# Mutations at the interface between a nanobody and an immunoglobulin domain

The nanobody covered a surface of strands and adjoining loops, bearing both hydrophobic and polar side chains, on an immunoglobulin domain-containing protein from Archelosauria. All structures and binding outcomes described here were predictions, unsupported by experimental measurement.

Target sequence: MGPTPAFLVLLGAMWTCLLSAAPQAFPAPSISLIPSGSIIPGTNMIIRCWADLSGMRFLLYKVGVLDALRHVEPAGNKGEFPITNARQEDSGNYTCRYQTLDEPPKWSYHSNPVELVVKGIPSEIPTCQAKSSQHQPSP

Starting nanobody: QVQLQESGGGLVQPGGSLRLSCAASGTDVDLYRMGWYRQAPGKERELVASIYNFDYVIYAESVEGRFTISRDNVKNTLYLQMNSLKPEDTAMYYCRDEFWESWGQGTQVTVSS

Folding the sequences together gives this model.
Amino acid sequence: MGPTPAFLVLLGAMWTCLLSAAPQAFPAPSISLIPSGSIIPGTNMIIRCWADLSGMRFLLYKVGVLDALRHVEPAGNKGEFPITNARQEDSGNYTCRYQTLDEPPKWSYHSNPVELVVKGIPSEIPTCQAKSSQHQPSP
Amino acid sequence: QVQLQESGGGLVQPGGSLRLSCAASGTDVDLYRMGWYRQAPGKERELVASIYNFDYVIYAESVEGRFTISRDNVKNTLYLQMNSLKPEDTAMYYCRDEFWESWGQGTQVTVSS
């Protein structure tokens, strides 16, 4: 006589989730860099996000930066974010997510991050000769 | 709605340890991307650590190797274990739910002799 406890508890938990402010989010998109790997300054590249759903607006984020950097209107099942003439300060971890076009919009989870590495100047060019000090912003 | 409550801050000597907790309600720390941020007086709020799916974690360079982010799904709580604390770690520490973009109230960590 134990059918009630486990089965009803599972159904009750599902019911509670449906009635409470349960997380209502679309699955996280995938993200990648094109080209992959480290790049040198001045390279043009694309951060690409994609999902199994079409008609979604994609938003790009940089980890540590609170607001979305950019968004793109729906174009099939993906959003592409060009970075032209990449600079060392473009380095960092990026995520994306997507939303419906409803008002208010419904959101996906964030993707896992992808790390963009734009190589700095070789070594320490300005350490000895120029640079004046290293109060230069690196990242 | 989403509520995040940090605790575990305090005064500690250099080299000491603290564990911060962030109890969450209205959200699920396992399903959401979560993060710890800090703000020192006169400075902008900065990322300390983030945790993603499959416990993929990202640390600020200044804390890597000393701090560990983790979560407990049963308690719905996010943690930050801080070891080998330095005076420059002194700040107000905040938990953030990256999905709802919600913040906790913060907990003060002070590292001083």
């Amino acid at each position: 006589m134990g059918p009630t406890p486990a089965f009803l508890v599972l159904l009750g938990a599902m019911w509670t989730c449906l009635l409470s402010a349960a997380p209502q989010a679309f699955p996280a998109p995938s993200i990648s860099l094109i080209p992959s790997g480290s790049i040198i300054p001045g390279t043009n590249m694309i951060i690409r996000c994609w999902a199994d759903l079409s008609g979604m607006r994609f938003l790009l984020y940089k980890v540590g930066v609170l607001d979305a950097l950019r968004h793109v209107e729906p174009a099939g099942n993906k959003g592409e974010f060009p970075i032209t003439n990449a600079r060392q300060e473009d380095s960092g971890n990026y995520t994306c997510r997507y939303q419906t076009l409803d008002e208010p919009p419904k959101w996906s989870y964030h993707s896992n991050p992808v790390e963009l590495v734009v190589k700095g100047i070789p070594s320490e060019i300005p350490t000895c000769q120029a640079k004046s000090s290293q109060h230069q912003p690196s990242p | 709605q989403v509520q995040l409550q940090e605790s575990g801050g305090g005064l500690v000597q250099p080299g000491g340890s603290l564990r911060l907790s962030c109890a969450a309600s209205g959200t699920d720390v396992d399903l959401y991307r979560m993060g710890w941020y800090r703000q020192a007086p006169g400075k902008e709020r900065e990322l300390v650590a983030s945790i993603y799916n499959f416990d993929y974690v990202i640390y600020a360079e200044s804390v890597e190797g000393r701090f560990t982010i983790s979560r407990d799904n049963v308690k719905n709580t996010l943690y930050l274990q801080m070891n080998s604390l330095k005076p420059e770690d002194t700040a107000m520490y905040y938990c953030r739910d990256e999905f709802w973009e919600s913040w906790g109230q913060g907990t003060q960590v002070t590292v001083s002799s």

Residues were numbered sequentially along each chain, not by an antibody scheme. Initially, CDR1 lay against target Y109 and H110, CDR2 gathered around target P113, and CDR3 reached target R97 and W107, while the framework covered target G64 and L66. Each variant was built from, and compared with, the incumbent, the best design so far.

## Y52F and R96L

Together, Y52F and R96L were predicted to impair binding. Binder Y52 had rested against target T95, N112 and P113, and binder R96 against target L66. The variant could not be placed reliably, leaving the cause unresolved.

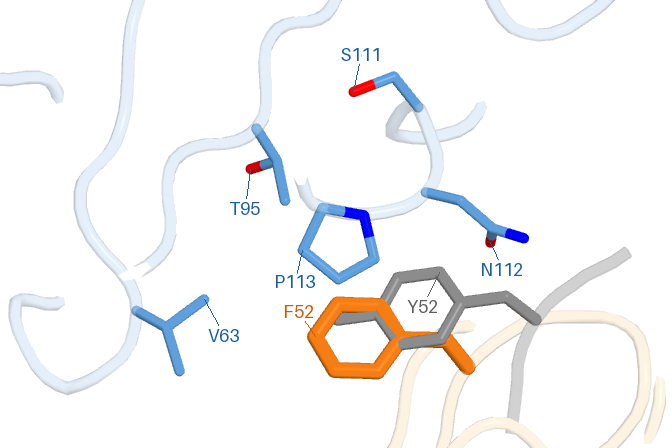
Y52F is shown with the old side chain gray, the new one orange, and target V63, T95, N112 and P113 blue. Dashes in these pictures mark polar contacts in a single prediction; the description keeps to bonds found in a majority of the models.

## I58Y and F99L

When I58Y and F99L were introduced, predicted binding declined steeply. Binder I58 had contacted target V63, N93 and P113, while binder F99 lay against target A25, W107, S108 and Y109. No dependable pose emerged to show what replaced these contacts.

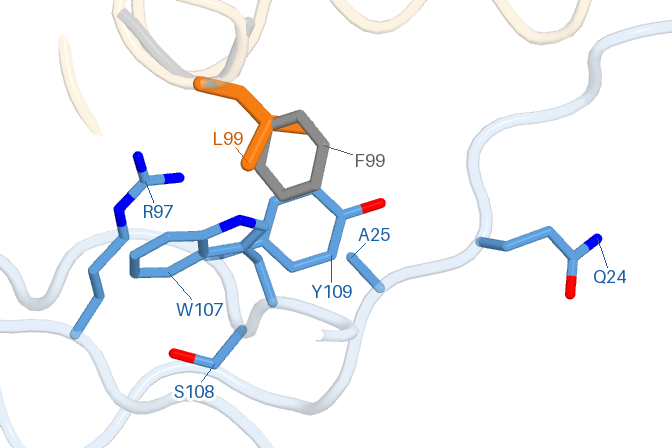
F99L is overlaid on the earlier pose beside target A25, W107 and Y109.

## S50P

The S50P variant was predicted to bind far more weakly than the incumbent. Binder S50 had only grazed target V63, so contacts explained little. Proline may have distorted the backbone entering CDR2, although the new pose was uncertain.

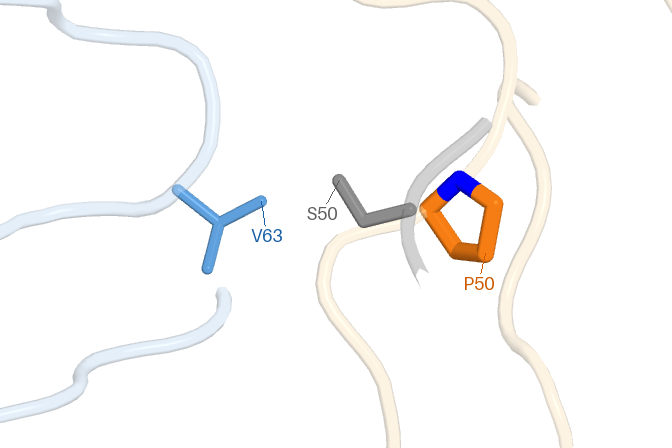
S50P is overlaid on the earlier pose near target V63.

## I58Y

Alone, I58Y was predicted to impair binding severely. No reliable pose remained, perhaps because tyrosine was too bulky for the space beside target V63, N93 and P113. This mutation could therefore account for the earlier loss alongside F99L.

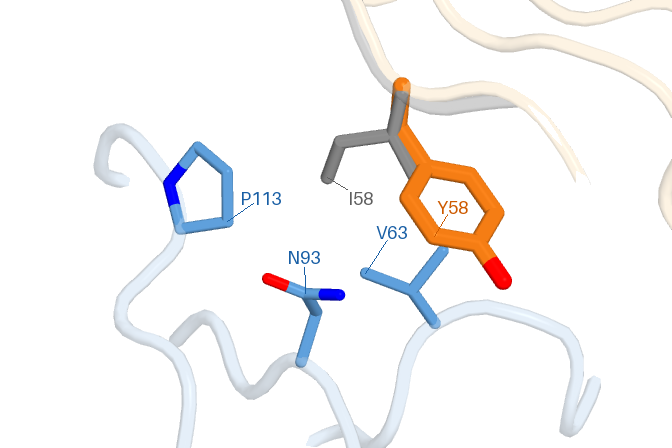
I58Y is overlaid on the earlier pose among target V63, N93 and P113.

## Y56R

With Y56R, computed binding fell sharply. The binder's tyrosine had leaned on target P113, and a flexible, charged arginine plausibly suited that nonpolar ring poorly. Its own contacts could not be established.

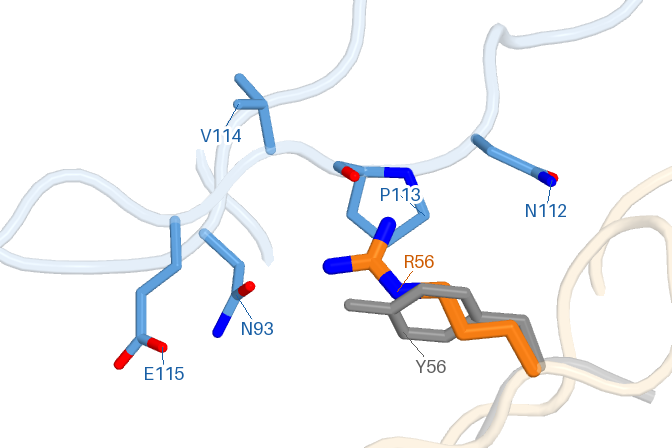
Y56R is overlaid on the earlier pose near target N93, P113 and E115.

## Y52L and F99I

The Y52L and F99I variant was a much weaker binder in the model, with no settled pose. It removed aromatic rings facing target P113 and W107, respectively. Branched side chains may have fitted less well, but neither mutation was isolated.

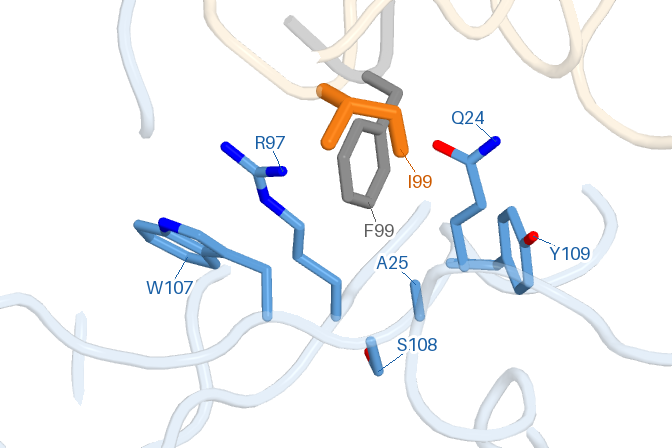
F99I is shown with target A25, R97, W107 and Y109.

## R33S and S50F

R33S with S50F was predicted to weaken binding greatly. Binder R33 had hydrogen-bonded to target N112 and the H110 backbone, while binder S50 sat near target V63. Without a trustworthy pose, lost bonds could not be distinguished from crowding by phenylalanine.

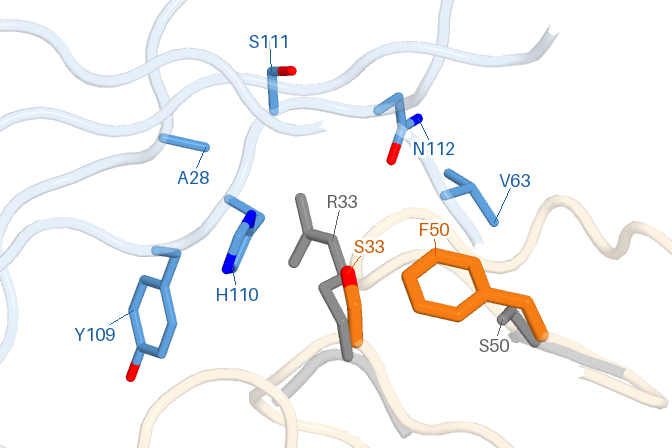
R33S and S50F are overlaid on the earlier pose near target V63, H110 and N112.

## Y52M and E101L

After Y52M and E101L, expected binding dropped markedly, and the pose became uncertain. The binder lost both a ring against target T95 and P113 and the carboxylate that formed a salt bridge with target R97. Either loss could have mattered.

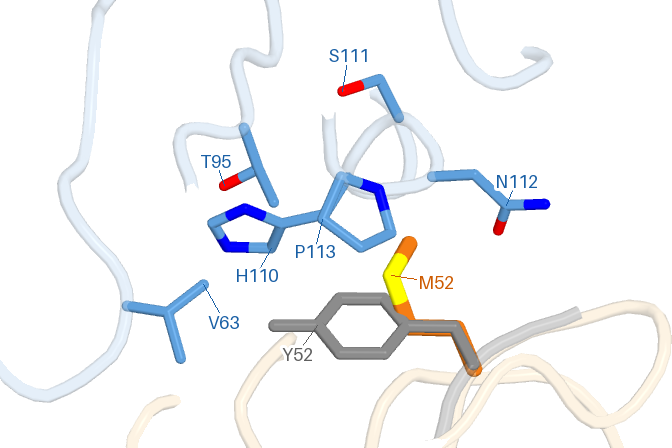
Y52M is overlaid on the earlier pose beside target T95, N112 and P113.

## Y32N and E98L

The Y32N and E98L variant was predicted to be a far stronger binder and became the incumbent. Binder Y32 had contacted target P23 and Y109, whereas N32 only brushed Y109. Binder L98 kept the backbone hydrogen bond to target H110. The pose shifted, and binder R96 left target L66. These contacts did not explain the gain, though removing a charge near the interface may have helped.

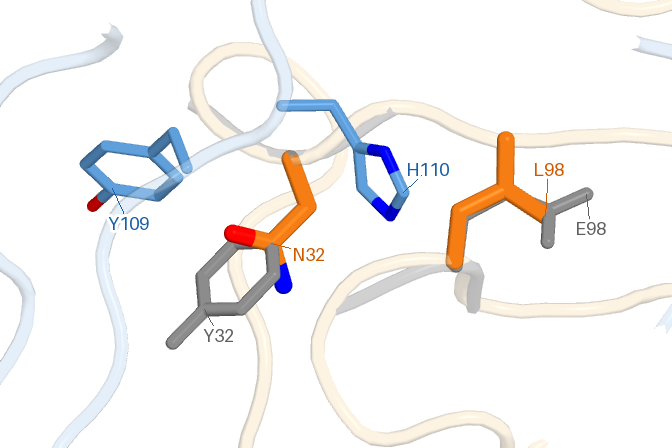
Y32N and E98L appear beside target Y109 and H110, with the old binder overlaid on the new pose.

## S50D and F99H

S50D with F99H was predicted to impair binding. In a shifted pose, binder H99 retained the backbone hydrogen bond to target R97 and packing against W107, but no longer packed against A25, S108 or Y109. Binder D50 still scarcely reached target V63, a hydrophobic neighbor that may have disfavored its charge.

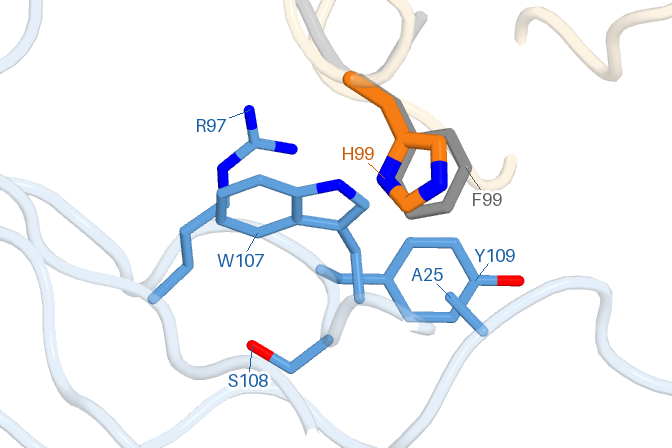
F99H is shown with target A25, R97, W107, S108 and Y109.

## R33H and D55G

When R33H and D55G were introduced, modelled binding declined heavily, leaving no reliable pose. Binder R33 had hydrogen-bonded to the target H110 backbone, whereas binder D55 only skimmed target P137. A poorly fitting histidine or a loosened CDR2 could have been responsible.

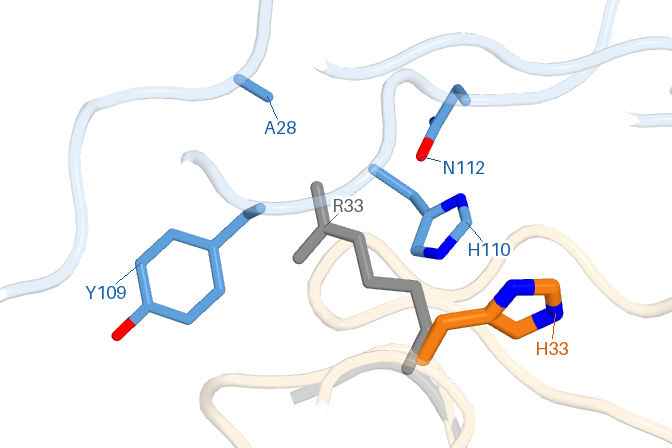
R33H is overlaid on the earlier pose near target Y109, H110 and N112.

## F54G and V57T

The F54G and V57T variant was the stronger predicted binder and replaced the incumbent. Binder F54 and V57 had marginal contacts with target N112 and Q136, respectively, and neither replacement touched the target consistently. The pose shifted, suggesting an indirect benefit from how CDR2 settled.

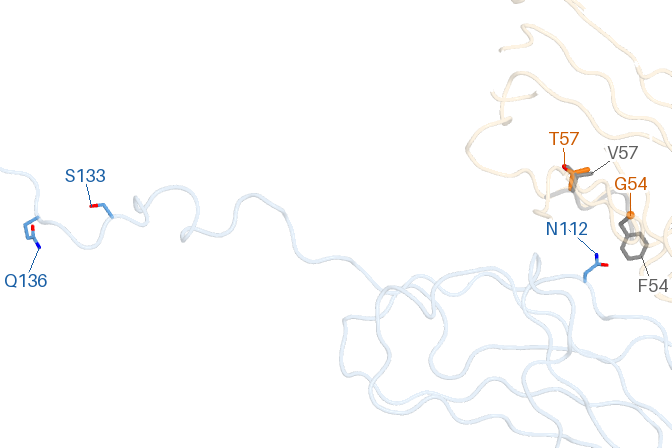
F54G and V57T are shown with target N112, S133 and Q136.

## R33S

Alone, R33S was predicted to improve binding and was carried forward. Binder R33 had packed against target Y109 and H110 and hydrogen-bonded to the latter's backbone, whereas serine hardly reached H110. The contacts did not explain the gain. The result cast suspicion on S50F in the earlier pair, although the background had since changed.

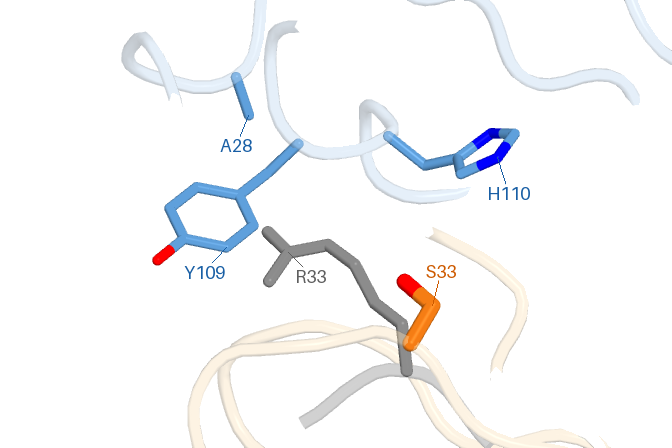
R33S is shown with target A28, Y109 and H110.

## F99H

With F99H alone, predicted binding held steady, and the incumbent stayed. Histidine kept its contacts with target R97 and W107, and a new hydrogen bond to the target S108 backbone perhaps offset reduced packing. This tentatively implicated S50D in the earlier decline.

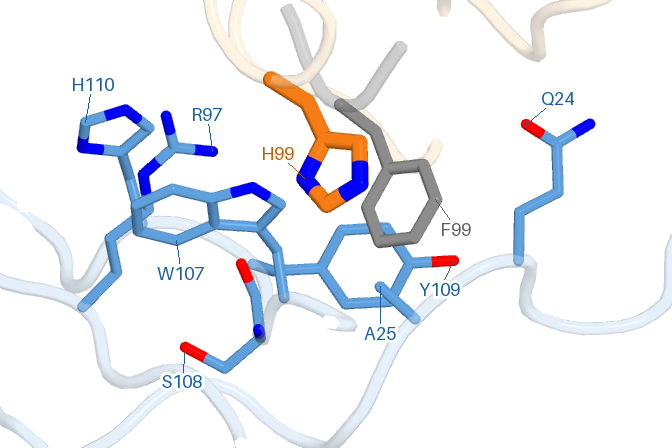
F99H is shown among target R97, W107, S108 and Y109.

## Y52D

The Y52D variant was predicted to be a far weaker binder and had no dependable pose. Binder Y52 had covered target T95 and P113, a surface that a short, charged aspartate was unlikely to complement.

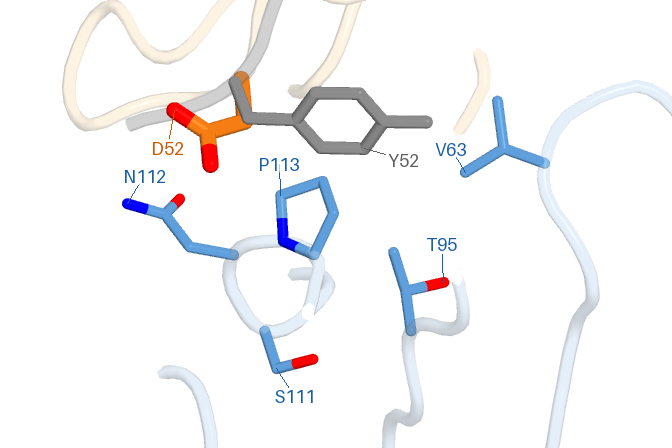
Y52D is overlaid on the earlier pose beside target V63, T95 and P113.

## Y56V and F99H

Y56V with F99H made no appreciable difference to computed binding and was not retained. Binder V56 still met target P113, suggesting that a smaller hydrophobic group sufficed. Binder H99 packed against target W107 and Y109 and hydrogen-bonded to R97 and S108.

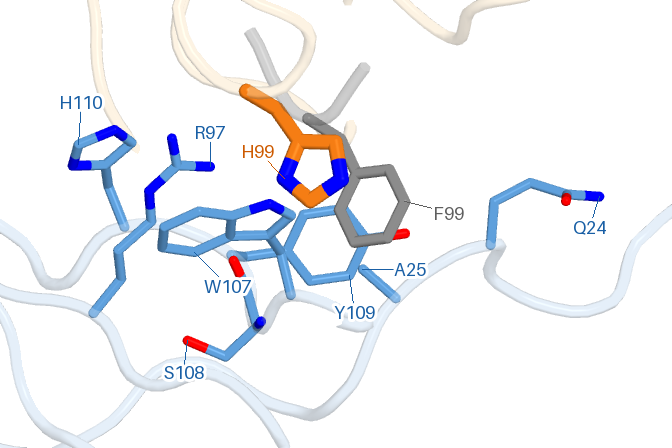
F99H is shown beside target R97, W107, S108 and Y109.

## N53S and Y56V

When N53S and Y56V were introduced, predicted binding stayed about level, leaving the incumbent in place. Binder S53 preserved the hydrogen bond to target N112, presumably because it came from the backbone, and binder V56 again contacted target P113.

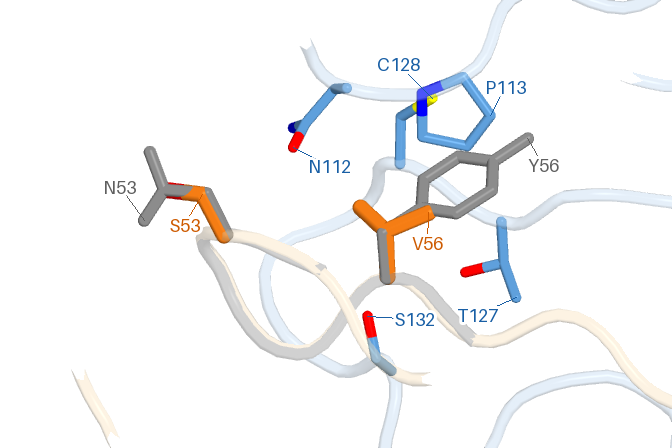
N53S and Y56V appear near target N112 and P113, with the old binder overlaid on the new pose.

## Y52F and F99Y

The Y52F and F99Y variant was predicted to bind about as well as the incumbent and was not adopted. Both rings kept their contacts, while binder F52 also reached target V63 and binder Y99 hydrogen-bonded to the target W107 backbone. This tolerance pointed toward R96L in the first variant, albeit in a different background.

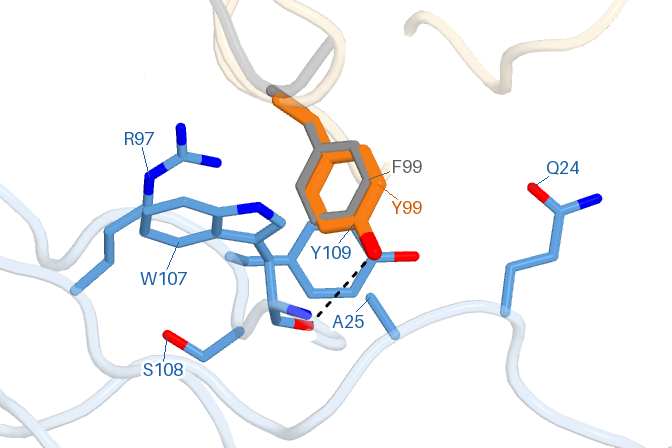
F99Y is shown with target A25, R97, W107 and Y109.

## The design carrying Y32N, R33S, F54G, V57T and E98L

The best design combined these mutations, had a confidently modelled interface, and was predicted to bind far better than the starting nanobody.

Final sequence: QVQLQESGGGLVQPGGSLRLSCAASGTDVDLNSMGWYRQAPGKERELVASIYNGDYTIYAESVEGRFTISRDNVKNTLYLQMNSLKPEDTAMYYCRDLFWESWGQGTQVTVSS

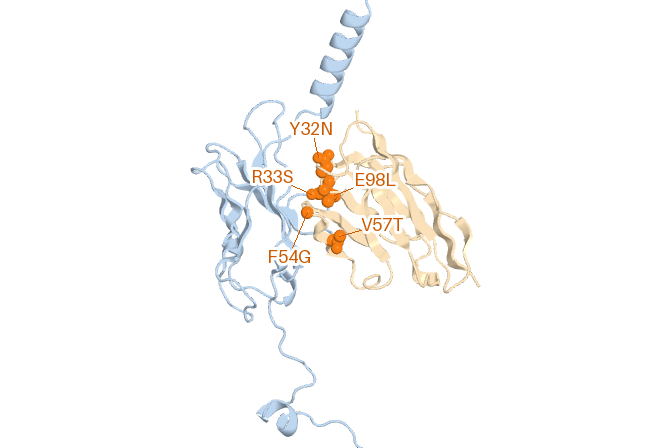
The final complex shows the target in pale blue and the binder in pale orange, with mutated side chains as orange spheres.

The predictions favored hydrophobic CDR2 side chains around target P113: an aromatic ring at binder position 52, tyrosine or valine at 56, and isoleucine at 58. Against target W107, binder position 99 accepted phenylalanine, tyrosine or histidine. Binder positions 53, 98 and 99 supplied backbone hydrogen bonds, and E101 retained its salt bridge with target R97. Binder L31 against target Y109, L47 against V63 and G64, and Y37 and W103 against L66 completed the interface but were never varied.

Gains came where side chains ultimately made little contact, with the models preferring binder S33, N32 paired with L98, and G54 paired with T57. The predictions argued most directly against proline at 50, aspartate at 52, arginine at 56 and tyrosine at 58, and more tentatively against bulk or charge at 50.